Target, MoeA C-terminal domain-containing protein: MQGILDPRPTIIKARLSCDVKLDPRPEYHRCILTWHHQEPLPWAQSTGNQMSSRLMSMRSANGLLMLPPKTEQYVELHKGEVVDVMVIGRL

Starting nanobody, numbered sequentially along the chain: EVQLVESGGGLVQAGGSLRLSCAASGFTISDSENYWYRQAPGKEREWVAAISSDGNTGYADSVKGRFTISRDNSKNTVYLQMNSLKPEDTAVYYCNVKIKRSIWDPSRYWGQGTQVTVSS

Co-folded model of the target and the binder:
């Protein structure tokens, strides 16, 4: 039996913990995935843009929130919304 | 053409129940992410409940155990069953749907809202 490993990133669904404004370009934001008792989806809390100079700890991030580009009718993601997160750390 | 029509709002005494409906047309509701949000006068809109295309549900802490979101695919309709209503539940309730063709190409639609008033 031979295991063939696929290096494709793991993408999971999560629930957004706070509103996030979108950029005209697609973006990835570091986030912290947290599972709560008896909830099927984790919460994703954005810690900011990967290139940001903010003081939030980047070593605690375990995901990349995948943000679609802004459009005229879709300018932000809302709390509670199901979003896609690329897993980048040990869960 | 995507349309969302909310109904079922009204005036109810505290402790009572209401069932909101959101009838969808122009898409298949089982393929979408469905949400209820609410907004009281002078306050920001807040998330209430969600049901994913996979059937997973989620609720704001303020409504857990009292509200239930559900979906009837045969009627292309999302419901919000609201029990043990409190005056602080008074708001306009909005149905919202997100449809994704891909992670990078979502669309969002809102209903017009239905008023819920809970008297003390």

Every structure and binding outcome described here was predicted by computation, and none was measured.

## Position 100

The mutant with lysine 100 to arginine, in CDR3, was predicted to associate with the target about as readily as the starting design, which remained the baseline (the best design so far). Both side chains formed a salt bridge with target Asp84. Arg100 also came close to the like charge of target Lys13, which may have offset any benefit.

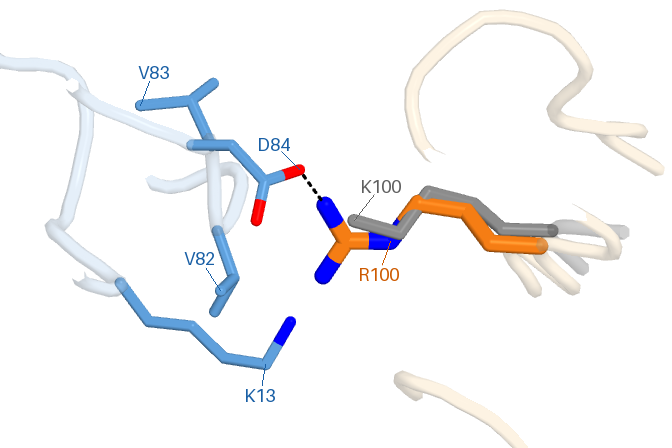
Lysine 100 to arginine, with the old side chain in gray, the new one in orange, and target residues including Lys13 and Asp84 in blue. In every panel, a dashed line is a polar contact in that particular model; the text goes by what most predictions agree on, which may be fewer bonds.

## Position 35

With tyrosine 35 to aspartate in CDR1, the complex was predicted to hold far less tightly than the baseline. Tyr35 had rested against target Gly80 and Glu81 and hydrogen-bonded to the Val82 backbone. The mutant could not be placed reliably, but a short carboxylate would probably lose that packing and repel Glu81.

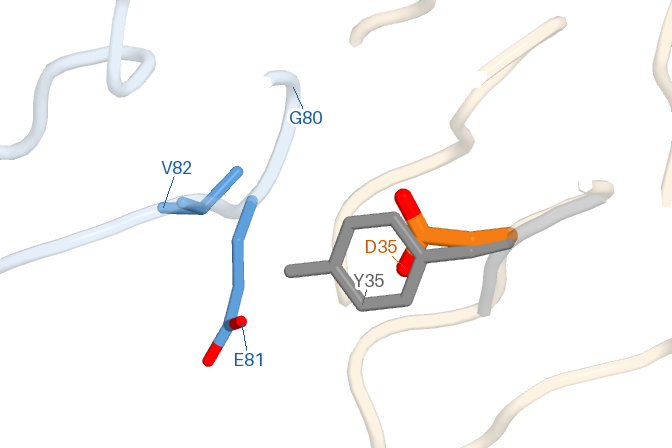
Tyrosine 35 to aspartate, laid onto the earlier pose beside target Gly80, Glu81 and Val82.

## Positions 52 and 103

Carrying serine 52 to tryptophan in CDR2 and isoleucine 103 to asparagine in CDR3, the binder was predicted to bind far worse than the baseline, and its pose was uncertain. Ser52 had made no consistent contact, while Ile103 had packed against target Ile11, Met66 and Asp84. Either the bulk at 52 or a polar amide on that largely hydrophobic patch could have been responsible.

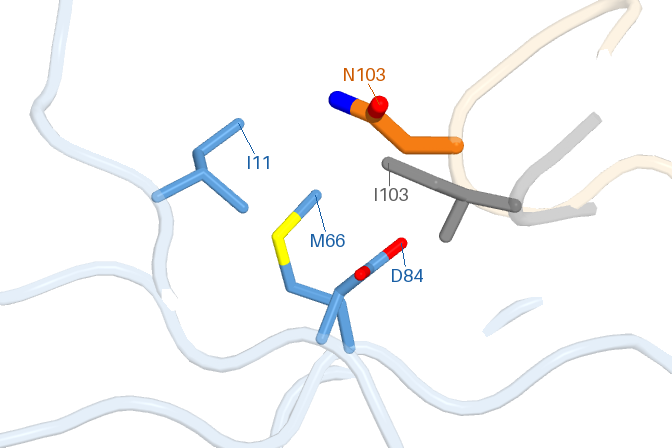
Isoleucine 103 to asparagine, with target Ile11, Met66 and Asp84.

## Positions 35 and 52

Introduced together, tyrosine 35 to tryptophan and serine 52 to threonine severely compromised the predicted affinity, leaving no dependable model of the complex. An indole may not fit where Tyr35 met target Gly80, and it lacks the hydroxyl to bond with the Val82 backbone. A contribution from Thr52 could not be excluded.

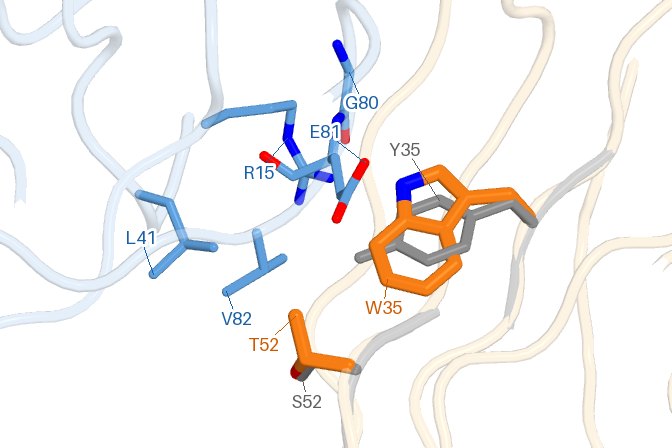
Tyrosine 35 to tryptophan and serine 52 to threonine, laid onto the earlier pose near target Leu41, Gly80 and Val82.

## Position 108

With arginine 108 to tryptophan in CDR3, computed binding was weaker than for the baseline. Arg108 had formed a salt bridge with target Glu81, hydrogen-bonded to the Glu76 backbone and lain against Tyr74 and His78. Trp108 packed against target Tyr74, Leu77 and Glu81 and made hydrogen bonds of its own, but these apparently did not make up for the charge pair. Other losses included the salt bridge from binder Glu33 to target Lys13.

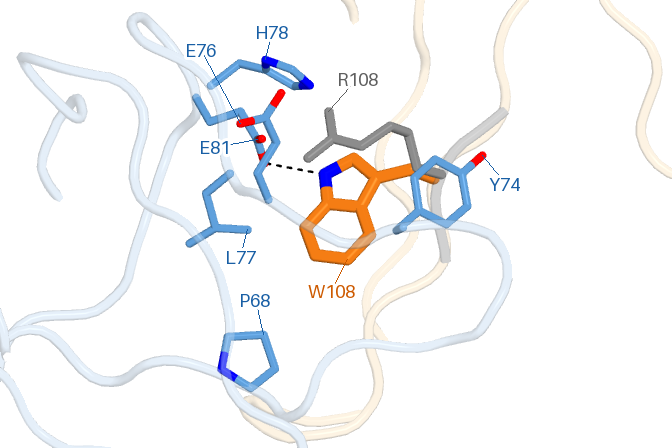
Arginine 108 to tryptophan, with target Tyr74, Leu77, His78 and Glu81.

## Position 33

The mutant with glutamate 33 to proline, in CDR1, was expected to associate far less readily than the baseline. Glu33 had paired with target Lys13, which proline cannot do. Proline may also have distorted the binder's backbone, although there was no trustworthy pose to show this.

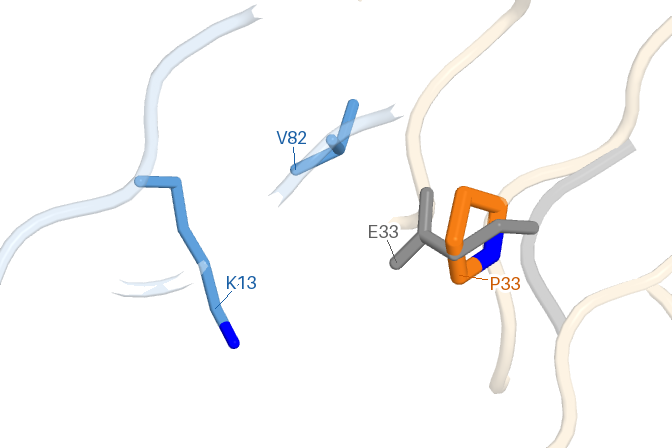
Glutamate 33 to proline, with target Lys13 and Val82.

## Position 108

The complex of the target with the arginine 108 to tyrosine mutant was modelled as less tight than the baseline. Tyr108 lay against target Tyr74 and Glu81 and offered Glu81 a hydrogen bond in place of the salt bridge, while binder Pro106 lost contact with Tyr74. Both aromatic replacements thus suggested that this site preferred arginine's charge and reach.

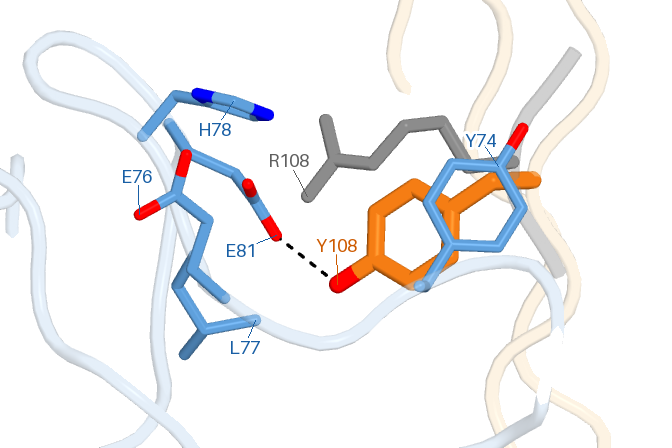
Arginine 108 to tyrosine, with target Tyr74, Glu76, His78 and Glu81.

## Positions 103 and 104

Carrying isoleucine 103 to methionine and tryptophan 104 to valine in CDR3, the binder was predicted to bind far worse than the baseline and had no well-defined placement. Next to the patch covered by Ile103, binder Trp104 had spanned target Pro26, Tyr28, Met66 and Leu67. Valine was probably too small for that surface, though its effect could not be separated from that of Met103.

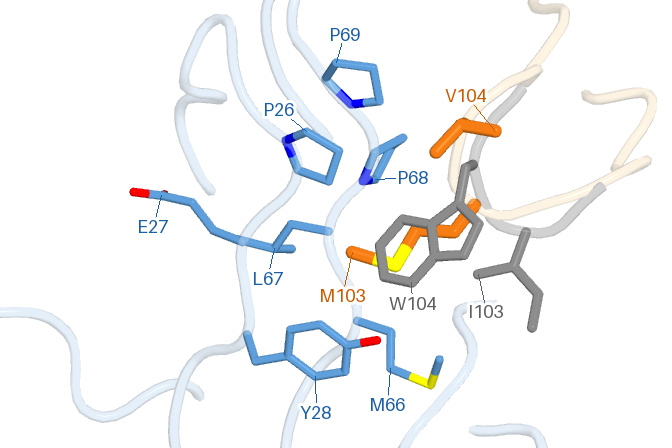
Isoleucine 103 to methionine and tryptophan 104 to valine, with target Pro26, Tyr28, Met66 and Leu67.

## Position 52

Introduced into CDR2, serine 52 to aspartate improved the predicted affinity. Where serine had lacked a steady partner, Asp52 formed a salt bridge with target Lys13, and binder Glu33 lost its own bridge to that lysine. Position 52 may simply have been the better place from which to meet the positive charge. This mutant became the baseline.

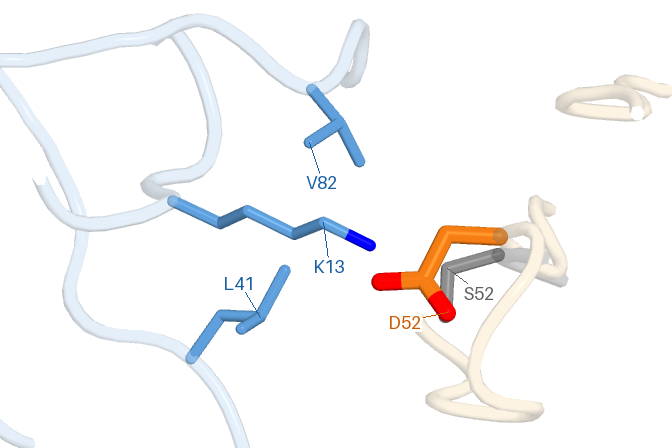
Serine 52 to aspartate, with target Lys13, Leu41 and Val82.

## Position 103

With isoleucine 103 to valine in place, modelled binding was about the same as for the baseline. Val103 still touched target Met66 and Asp84 but no longer reached Ile11, so a smaller branched hydrophobic residue seemed sufficient. The baseline kept Ile103.

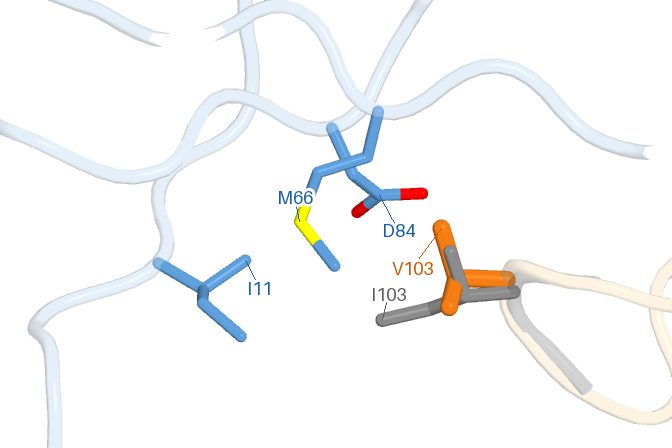
Isoleucine 103 to valine, with target Ile11, Met66 and Asp84.

## Position 50

The mutant with alanine 50 to tyrosine, in CDR2, was predicted to associate less readily than the baseline. Ala50 had only grazed target Arg15 and Gly80, whereas Tyr50 packed against Arg15, Leu41 and Val82. Binder Trp110 gained contact with target His78, but binder Trp47 and Arg108 lost their packing on target Lys79 and His78, respectively. The ring may have made room for itself at the expense of the surrounding fit.

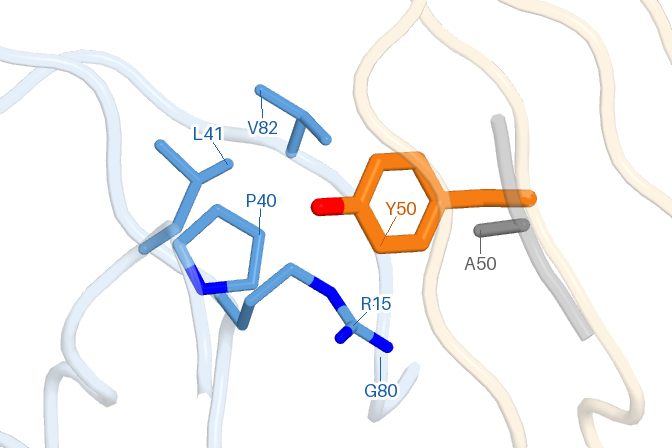
Alanine 50 to tyrosine, with target Arg15, Leu41, Gly80 and Val82.

## Positions 52 and 103

With aspartate 52 to tyrosine and isoleucine 103 to lysine, the complex was computed to be far less tight than the baseline, and its geometry was uncertain. One replacement removed a partner for target Lys13, and the other put a charge where isoleucine had met target Ile11 and Met66. Either could have caused the drop.

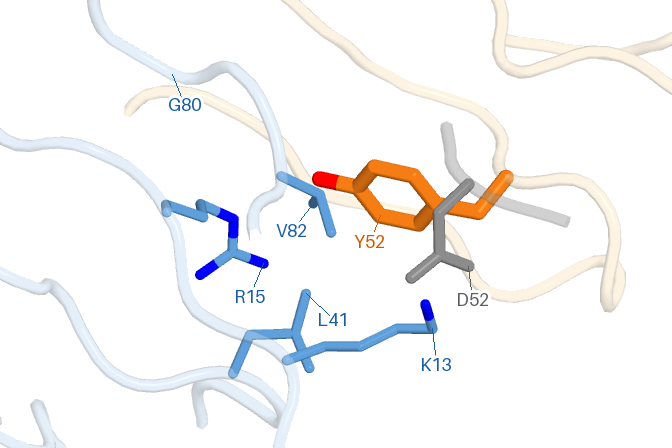
Aspartate 52 to tyrosine, with target Lys13, Arg15, Leu41 and Val82.

## Position 57

Carrying threonine 57 to leucine in CDR2, the binder was predicted to bind better than the baseline. Both residues only brushed target Arg15 and Pro40. Farther away, binder Lys98 gained packing against target Tyr74, and binder Arg108 lost a hydrogen bond to target His78. The contacts did not explain the gain. Leu57 joined Asp52 in the baseline.

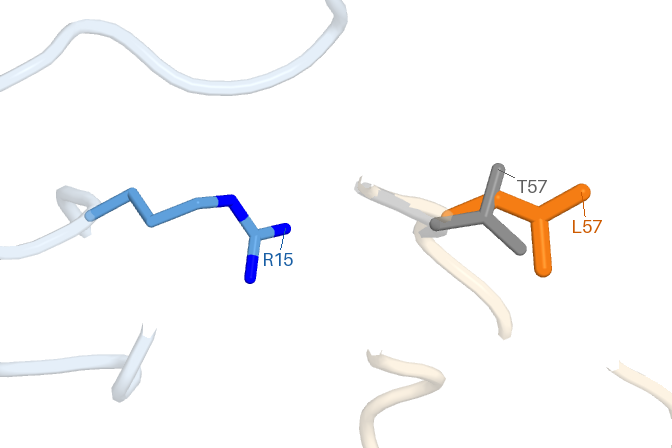
Threonine 57 to leucine, with target Arg15.

## Position 52

Introduced into the new baseline, aspartate 52 to methionine compromised the expected affinity. Met52 rested on target Val82 but could not pair with Lys13, and a salt bridge from binder Asp54 to that lysine disappeared too. Binder Asn56 also came away from target Leu41. Hydrophobic contact appeared to be a poor substitute for negative charge here.

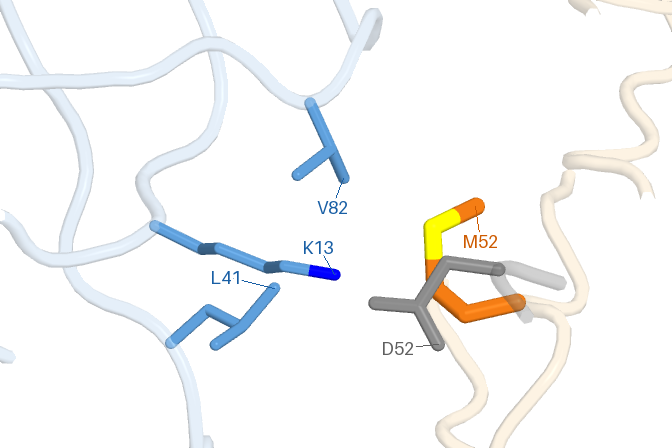
Aspartate 52 to methionine, with target Lys13, Leu41 and Val82.

## Positions 105 and 106

With aspartate 105 to asparagine and proline 106 to serine in CDR3, predicted binding was stronger than for the baseline. Asp105 had made no lasting contact, and Asn105 only skimmed target Pro68. Ser106 kept proline's contact with target Tyr74 but not with Pro68.

Elsewhere, binder Arg108 gained a backbone-to-backbone hydrogen bond with target Gln73, and binder Tyr109 and Trp110 settled against target Gln73 and His78, respectively, although binder Lys98 lost packing on target Glu81. Removing the proline may have let the loop sit closer, but neither replacement was tested alone. Both were carried forward.

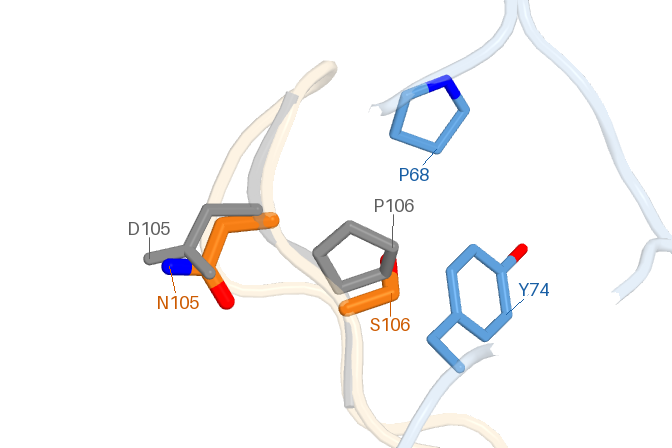
Aspartate 105 to asparagine and proline 106 to serine, with target Pro68 and Tyr74.

## Positions 106 and 108

The mutant with serine 106 to proline and arginine 108 to serine was expected to associate less readily than the baseline. Pro106 regained contact with target Pro68, and binder Lys100 added a hydrogen bond to the target's Val82 backbone. However, Ser108 touched only target Tyr74, giving up arginine's hydrogen bonds, His78 packing and Glu81 salt bridge, and binder Tyr109 left target Gln73. The earlier mutants at 108 pointed to the missing arginine as a cause, though the proline may have contributed.

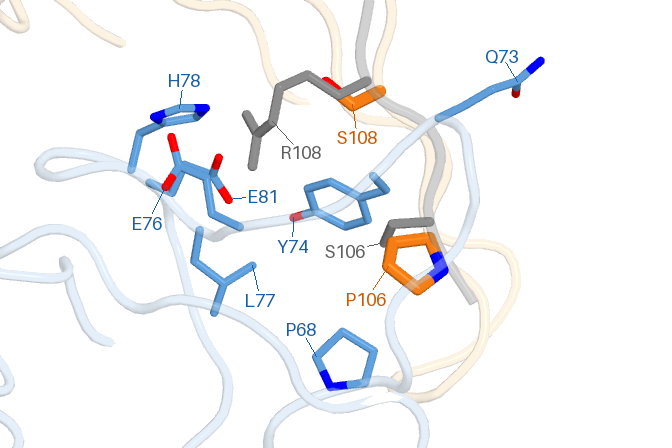
Serine 106 to proline and arginine 108 to serine, with target Pro68, Gln73, Tyr74 and Glu81.

## Overall design and interface preferences

The best design combined serine 52 to aspartate, threonine 57 to leucine, aspartate 105 to asparagine and proline 106 to serine, and was predicted to bind far better than the starting nanobody.

Its sequence: EVQLVESGGGLVQAGGSLRLSCAASGFTISDSENYWYRQAPGKEREWVAAIDSDGNLGYADSVKGRFTISRDNSKNTVYLQMNSLKPEDTAVYYCNVKIKRSIWNSSRYWGQGTQVTVSS

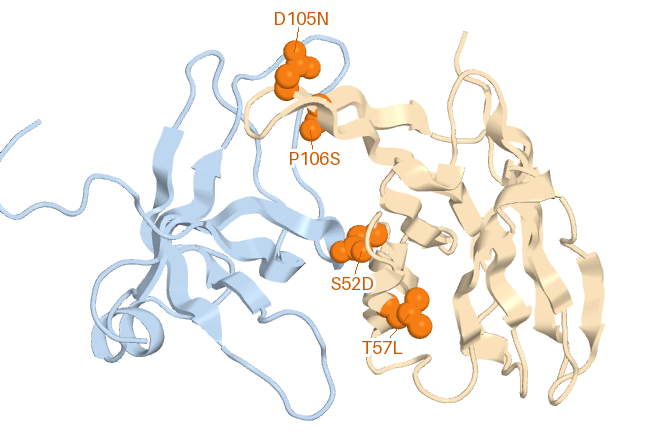
The whole final complex, with the target in pale blue, the binder in pale orange and the side chains that differ from the start as orange spheres.

The predictions favored a binder that matched the target's exposed charges. Binder Asp52, supported by Asp54, met target Lys13, while binder Lys98 and Arg108 met target Glu81. Either lysine or arginine at 100 served for target Asp84.

They also favored keeping the existing packing: binder Tyr35 against target Gly80 to Val82, isoleucine or valine at 103 against target Met66, and probably the large Trp104 ring over the target's Pro26, Tyr28 and Leu67. The binder's framework residues Tyr37, Arg45, Trp47 and Lys64 made further contacts but were never varied. Leu57 and the Asn105 and Ser106 pair were preferred as well, with little direct contact to account for it.

The predictions argued against replacing Asp52 or Arg108 with neutral residues, and against aspartate at 35, proline at 33 or tyrosine at 50. Tryptophan at 35 and polar or charged residues at 103 also looked unfavorable, although they appeared only in double mutants. At 52 and 108, hydrophobic packing did not compensate for a lost salt bridge.